The target is a secretion system C-terminal sorting domain-containing protein from a candidate division Zixibacteria bacterium.

Target sequence, possibly a single domain: MDSFLNTLNAQTTISYSLPKASLVTIDIYDLLGRKLETLVESNQEAGCYSVVWDAKDRSSGIYLCRIKAGEMSISRKMVLLK

Starting nanobody, numbered sequentially along the chain: QVQLVESGGGLVQVGGSLRLSCVVSGSTFSNPLIGWYRQAPGKRREMVADIFKSNILLYAGSVKGRFTISRDNAKKTSYLQMNNVKPEDTGVYYCRLKQSGSYWGQGTQVTVSS

Every structure and binding outcome described here comes from computational prediction rather than measurement.

## L58W in CDR2

What happens when L58W puts a tryptophan into CDR2, the binder's second complementarity-determining region? The substitution is expected to hurt, so the starting design stays. A broad aromatic ring replaces a compact, branched side chain, but neither version can be placed reliably on the target, and there are no trustworthy contacts to explain the difference.

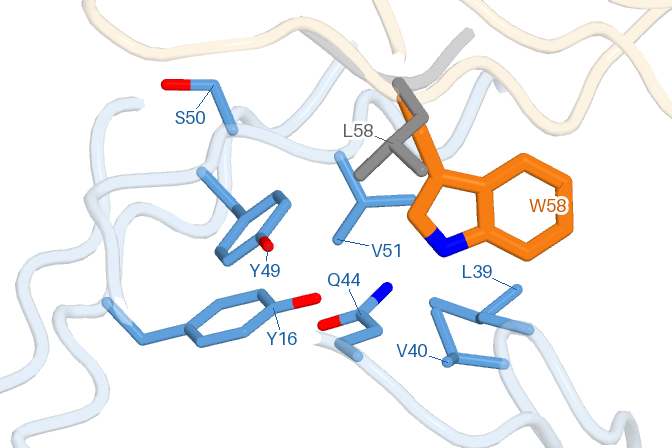
L58W near target L39, V40, Y49 and V51, with the old side chain gray, the new one orange and target residues blue, as in all the close-ups. In every panel, a dashed line is a polar contact in that particular model; the text counts only contacts that most of the models share.

## L58Q in CDR2

How does a polar side chain fare at the same position? L58Q is disfavored by the calculation relative to the start. Glutamine trades some of leucine's greasy surface for an amide that can form hydrogen bonds. With the binding mode still uncertain, we cannot tell whether that amide finds a partner.

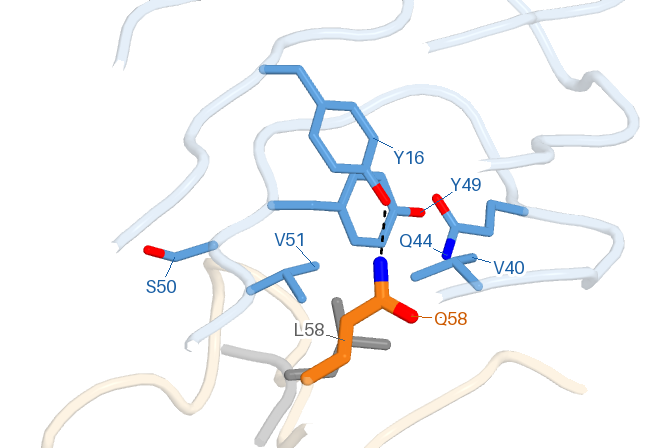
L58Q with target residues including V40, Q44, Y49 and V51.

## Y59H in CDR2

One residue along the binder, what does exchanging one ring for another do? Y59H is expected to hurt, and tyrosine stays. Histidine's ring is smaller and more polar, so it offers less hydrophobic surface, although neither model is dependable enough to show where that might matter.

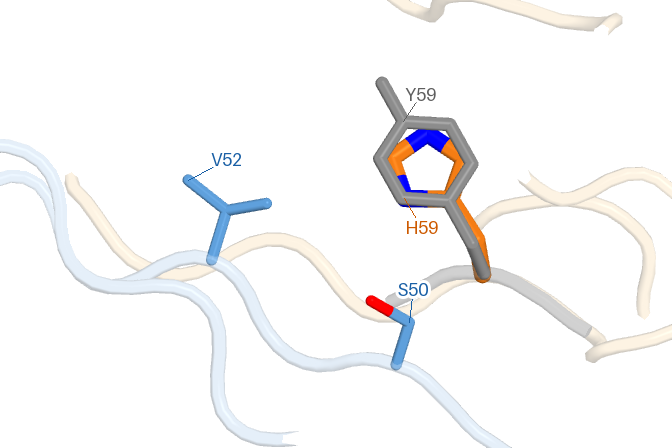
Y59H beside target S50 and V52.

## N55V in CDR2

What if the binder's N55 becomes valine? The calculation disfavors N55V. Asparagine tolerates turn conformations that are awkward for a beta-branched residue, so the cost could lie in the shape of the loop. That is only an inference, since neither design settles convincingly on the target.

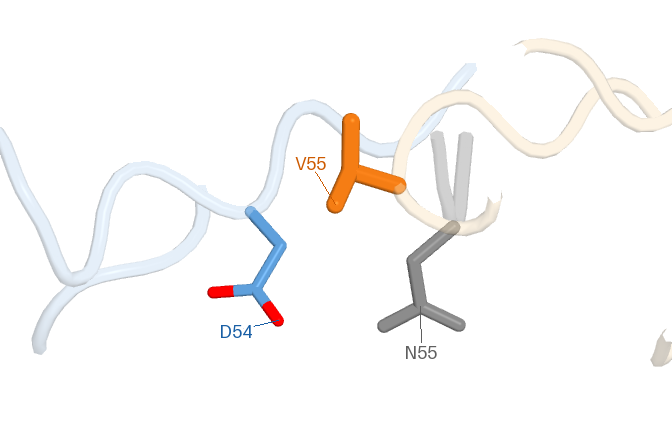
N55V near target D54.

## L58S in CDR2

How does the binder respond to a small side chain at position 58? L58S is expected to hurt compared with the start. Serine removes most of leucine's bulk and adds a hydroxyl. The complex is too uncertain, before and after, to trace the outcome to a contact.

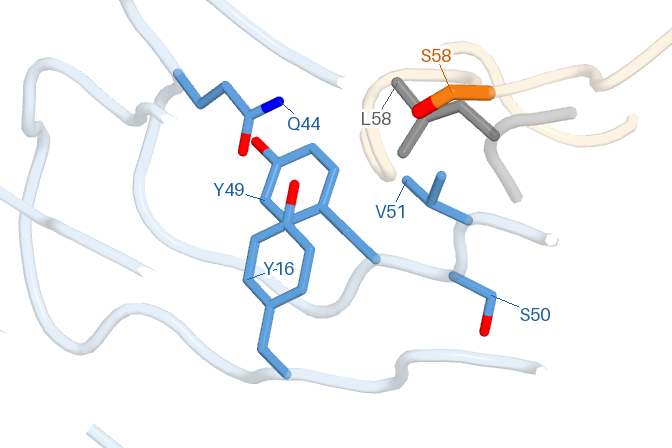
L58S with target Y16, Q44, Y49, S50 and V51.

## L58D in CDR2

What does a negative charge do there? L58D is disfavored by the calculation, again without a reliable placement. Aspartate resembles leucine in outline but is costly to remove from water. Leucine has now outperformed larger, smaller, polar and charged replacements, which suggests that this position suits a medium-sized hydrophobic side chain.

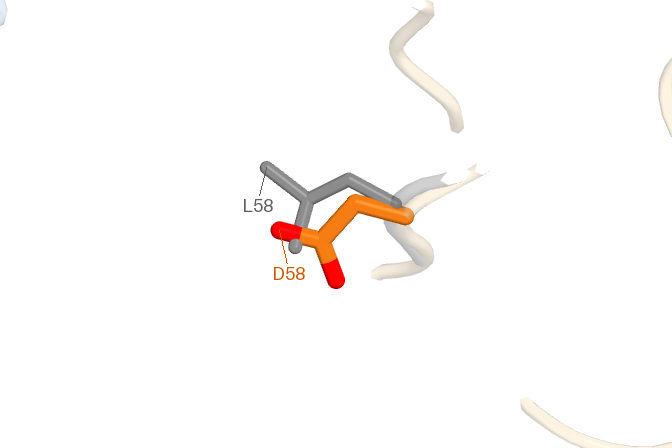
L58D, with the old binder laid onto the new pose and no target residue close enough to draw.

## Y59M in CDR2

Can a flexible hydrophobic chain stand in for the binder's Y59? Y59M is expected to hurt. Methionine is nonpolar but lacks a flat, rigid ring, so shape may matter here as well as greasiness. Neither prediction gives contacts firm enough to check that idea.

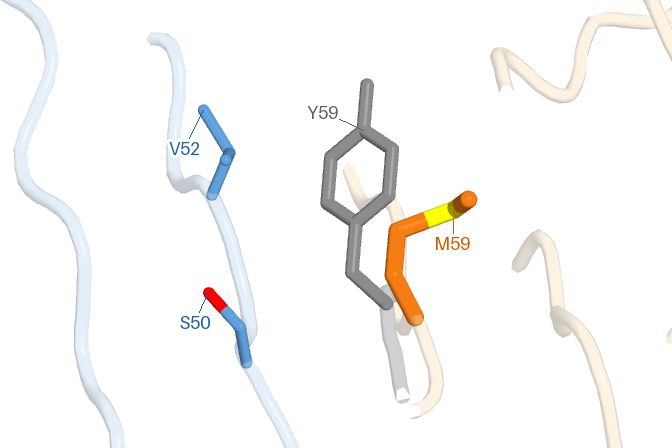
Y59M alongside target S50 and V52.

## Y59S in CDR2

What happens if position 59 keeps a hydroxyl and gives up the ring? The calculation disfavors Y59S, and the start remains the best design so far. Serine holds its hydroxyl close to the backbone and cannot reproduce tyrosine's reach or surface. How either version meets the target remains unresolved.

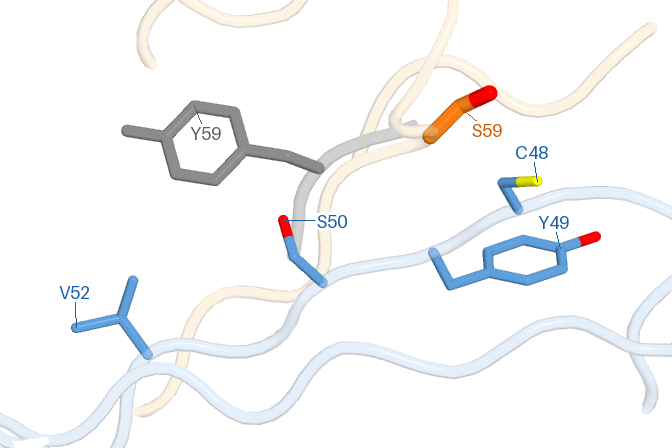
Y59S with target C48, Y49, S50 and V52.

## L33Q in CDR1

What does replacing leucine with glutamine do in the binder's CDR1? L33Q is expected to help, and this candidate becomes the best design so far. The nanobody now takes a credible position on the target, where the start had none. Yet Q33 makes no consistent contact with the target, so its contacts do not explain the gain. An indirect effect on the binder's loops is one possibility.

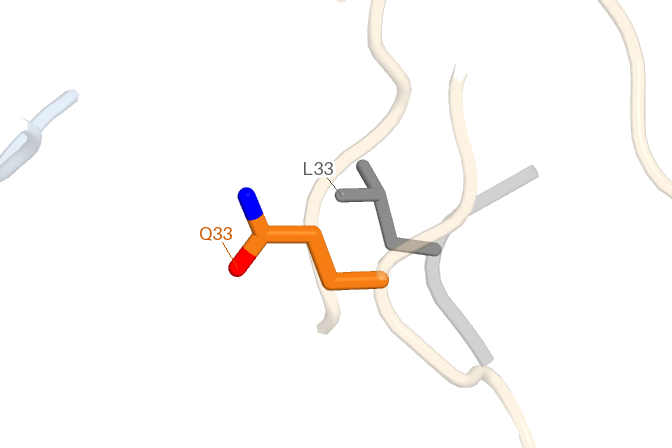
L33Q, with no target residue near enough to be shown.

## Y59Q in CDR2

With L33Q carried forward, how does glutamine fare at binder position 59? Y59Q is disfavored by the calculation. Before the substitution, Y59 forms a backbone-to-backbone hydrogen bond with target S50 and rests against target V52. Afterward, the binder's placement becomes uncertain. Glutamine has the same backbone groups to offer, so the likely difference is its flexible, polar side chain, a poorer neighbor for valine than a ring.

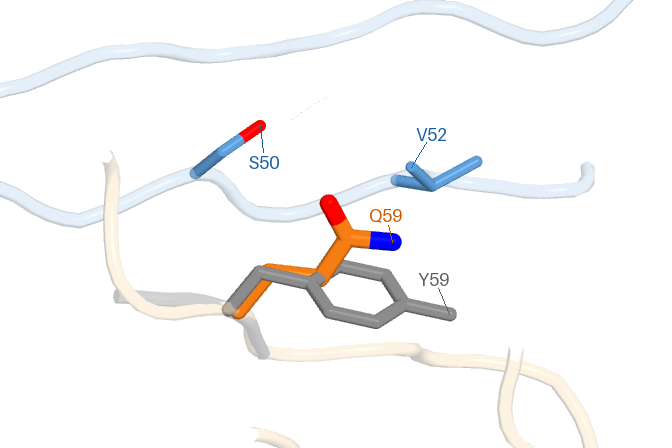
Y59Q next to target S50 and V52.

## Y59P in CDR2

What about proline, which alters the backbone itself? Y59P is expected to hurt badly. The tyrosine's hydrogen bond to target S50 and its contact with V52 give way to a complex with no dependable arrangement. Proline lacks an amide hydrogen and restricts backbone rotation, so it plausibly disrupts pairing with the target strand as well as removing the aromatic ring.

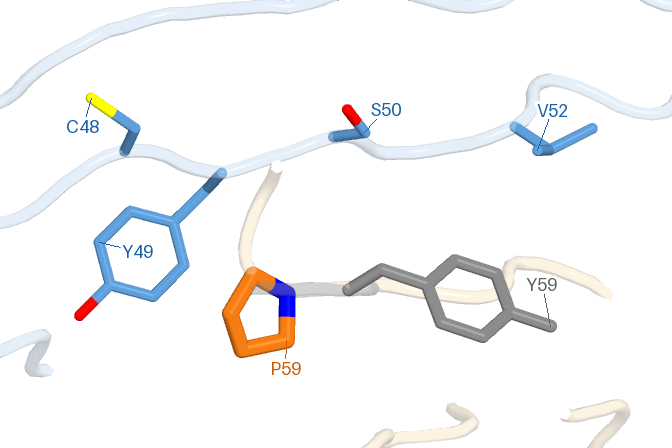
Y59P facing target C48, Y49, S50 and V52.

## Y59F in CDR2

What happens when only the tyrosine's hydroxyl is removed? Y59F is predicted to make little difference, and the best design so far keeps tyrosine. The binder's F59 preserves both the main-chain hydrogen bond with target S50 and the packing against V52. This close comparison suggests that the six-membered ring is the useful part of the side chain and that the hydroxyl is dispensable.

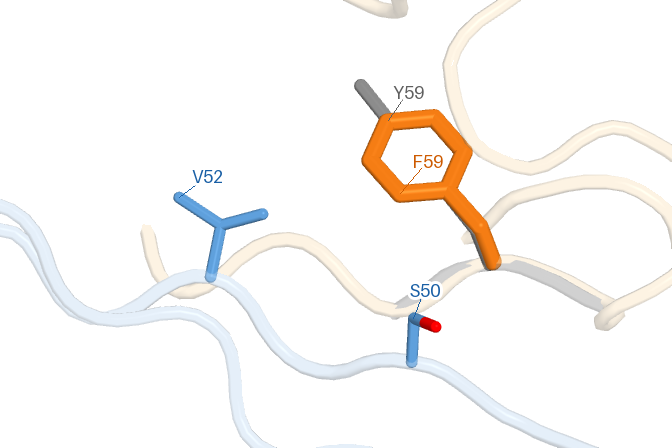
Y59F beside target S50 and V52.

## P32K in CDR1

How does the binder's CDR1 respond when a proline becomes lysine? P32K is favored by the calculation and joins L33Q in the best design so far. Neither residue at position 32 touches the target consistently, so direct contacts offer no explanation. Lysine frees the backbone and adds a positive charge, and this candidate cannot tell us whether either effect is responsible.

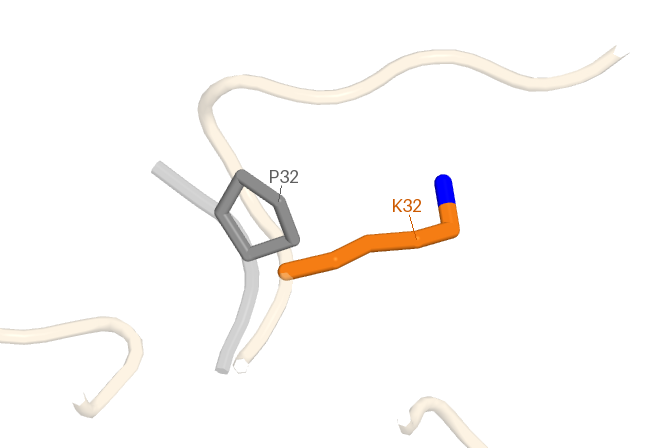
P32K, with no target residue within drawing distance.

## L57F in CDR2

What does an aromatic ring do at binder position 57? L57F is expected to help and is carried forward. Leucine makes a backbone-to-backbone hydrogen bond with target V52. Phenylalanine keeps that bond and also leans against the valine, a natural pairing of nonpolar surfaces.

Nearby, binder K53 gains a hydrogen bond to the backbone of target T38, and binder N55 gains hydrogen bonding to the backbone of target D54, partly through its own main chain. The benefit could come from the ring, from these neighboring changes or from both.

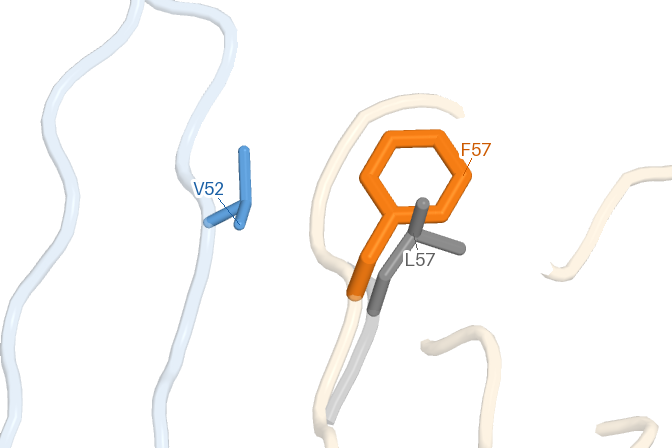
L57F alongside target V52.

## I56A in CDR2

What follows from trimming the binder's I56 to alanine? The calculation favors I56A, making this candidate the best design so far. Isoleucine lies against target L39, and alanine keeps that contact with just a methyl group. Binder S54 now also touches L39 and forms a hydrogen bond to its backbone, while the bonds from binder K53 and N55 to target T38 and D54 disappear.

The smaller side chain may let the loop seat itself more comfortably around L39. Notice that a design can give up hydrogen bonds and still improve in the prediction.

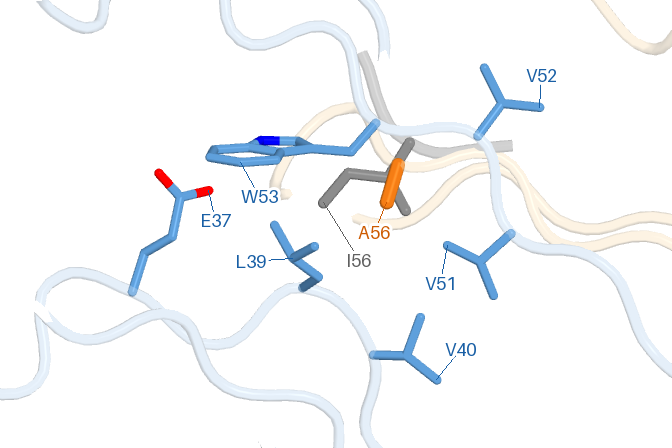
I56A among target E37, L39, V40, V51, V52 and W53.

## Y59I in CDR2

In this altered loop, how does a branched hydrophobic residue fare at position 59? Y59I is expected to hurt, so tyrosine stays. Here the only steady contact of binder Y59 is its backbone hydrogen bond with target S50, which isoleucine retains. The candidate even adds contact between binder L58 and target Q44, and a hydrogen bond from binder K64 to target S50. The contacts therefore do not explain the outcome, though it fits a preference for tyrosine's type of ring.

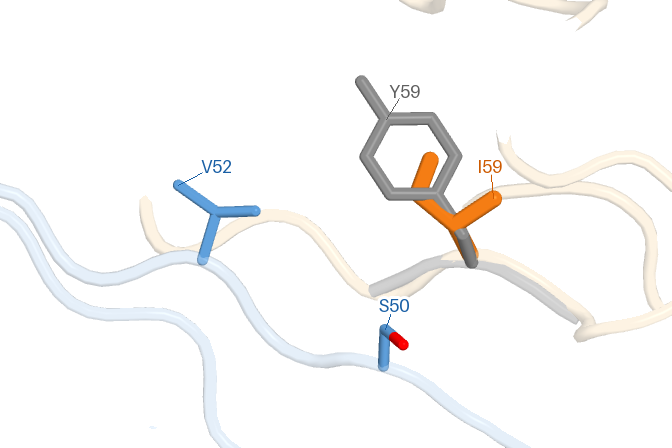
Y59I near target S50 and V52.

## F57L in CDR2

With alanine at position 56, what happens if binder position 57 returns to leucine? F57L is favored by the calculation and enters the best design so far. The backbone hydrogen bond with target V52 persists, while the ring's packing against that valine is lost, so the contacts alone do not account for the gain.

Phenylalanine is preferred beside I56, and leucine beside A56. Since nothing else in the sequence differs between the two comparisons, the choice at 57 appears to depend on its neighbor, perhaps through the way the loop sits.

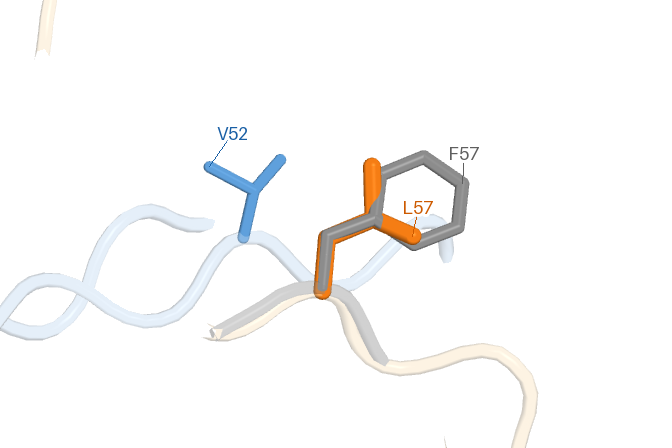
F57L next to target V52.

## Y59D in CDR2

What does an acidic residue do at binder position 59? Y59D is strongly disfavored by the calculation and is not kept. In the best design so far, Y59 bonds to the backbone of target S50 and once more lies against V52. With aspartate, the binder can no longer be placed with confidence. A short, charged side chain probably makes a poor substitute for a ring beside that nonpolar valine.

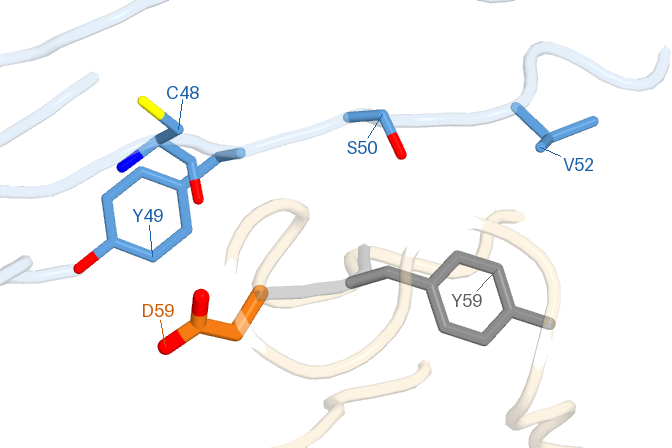
Y59D with target C48, Y49, S50 and V52.

## What the target wants from a binder

The best design overall carries P32K/L33Q/I56A, with position 57 back at its original leucine. The calculation favors it over the start by a wide margin and predicts its interface with confidence.

Final sequence: QVQLVESGGGLVQVGGSLRLSCVVSGSTFSNKQIGWYRQAPGKRREMVADIFKSNALLYAGSVKGRFTISRDNAKKTSYLQMNNVKPEDTGVYYCRLKQSGSYWGQGTQVTVSS

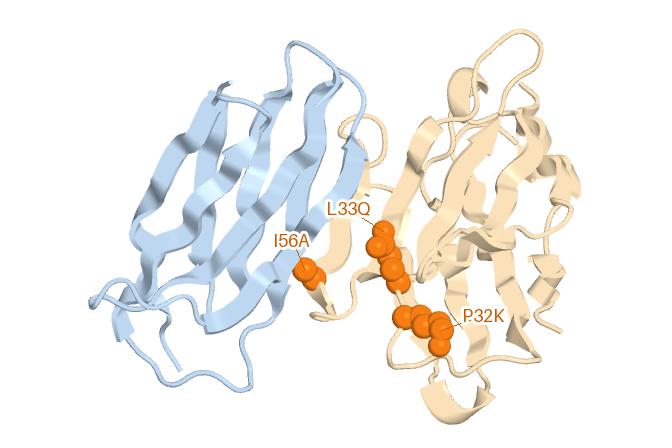
The whole final complex, with the target pale blue, the binder pale orange and the side chains of P32K/L33Q/I56A as orange spheres.

The predictions favor a binder that pairs its backbone with a target strand. Binder L57, Y59 and framework residue G61 form main-chain hydrogen bonds with target V52, S50 and C48, respectively, in the pattern of antiparallel strands. Side chains fill in around this pairing: binder L58 meets target Y49 and V51, binder F52 covers target V40 and S42, and framework residues M47 and K64 rest on target Y49 and S50, respectively. No candidate tests alternatives to M47, F52, G61 or K64.

At binder position 59, beside target V52, the predictions favor tyrosine or phenylalanine. At 58 they favor leucine, which suits its hydrophobic neighbors, although those comparisons come from uncertain complexes. At 56 they prefer a small alanine, with binder S54 also engaging target L39, and in that setting leucine is preferred at 57. In CDR1, K32 and Q33 are expected to help without any steady contact of their own.

The substitutions to avoid, by these predictions, are above all proline and aspartate at 59, along with histidine and the other nonaromatic residues tried there. Tryptophan, polar or acidic residues at 58 and valine at 55 are also disfavored. Extra contacts alone are an unreliable guide to predicted binding, and a choice at one position is worth revisiting once its neighbor changes.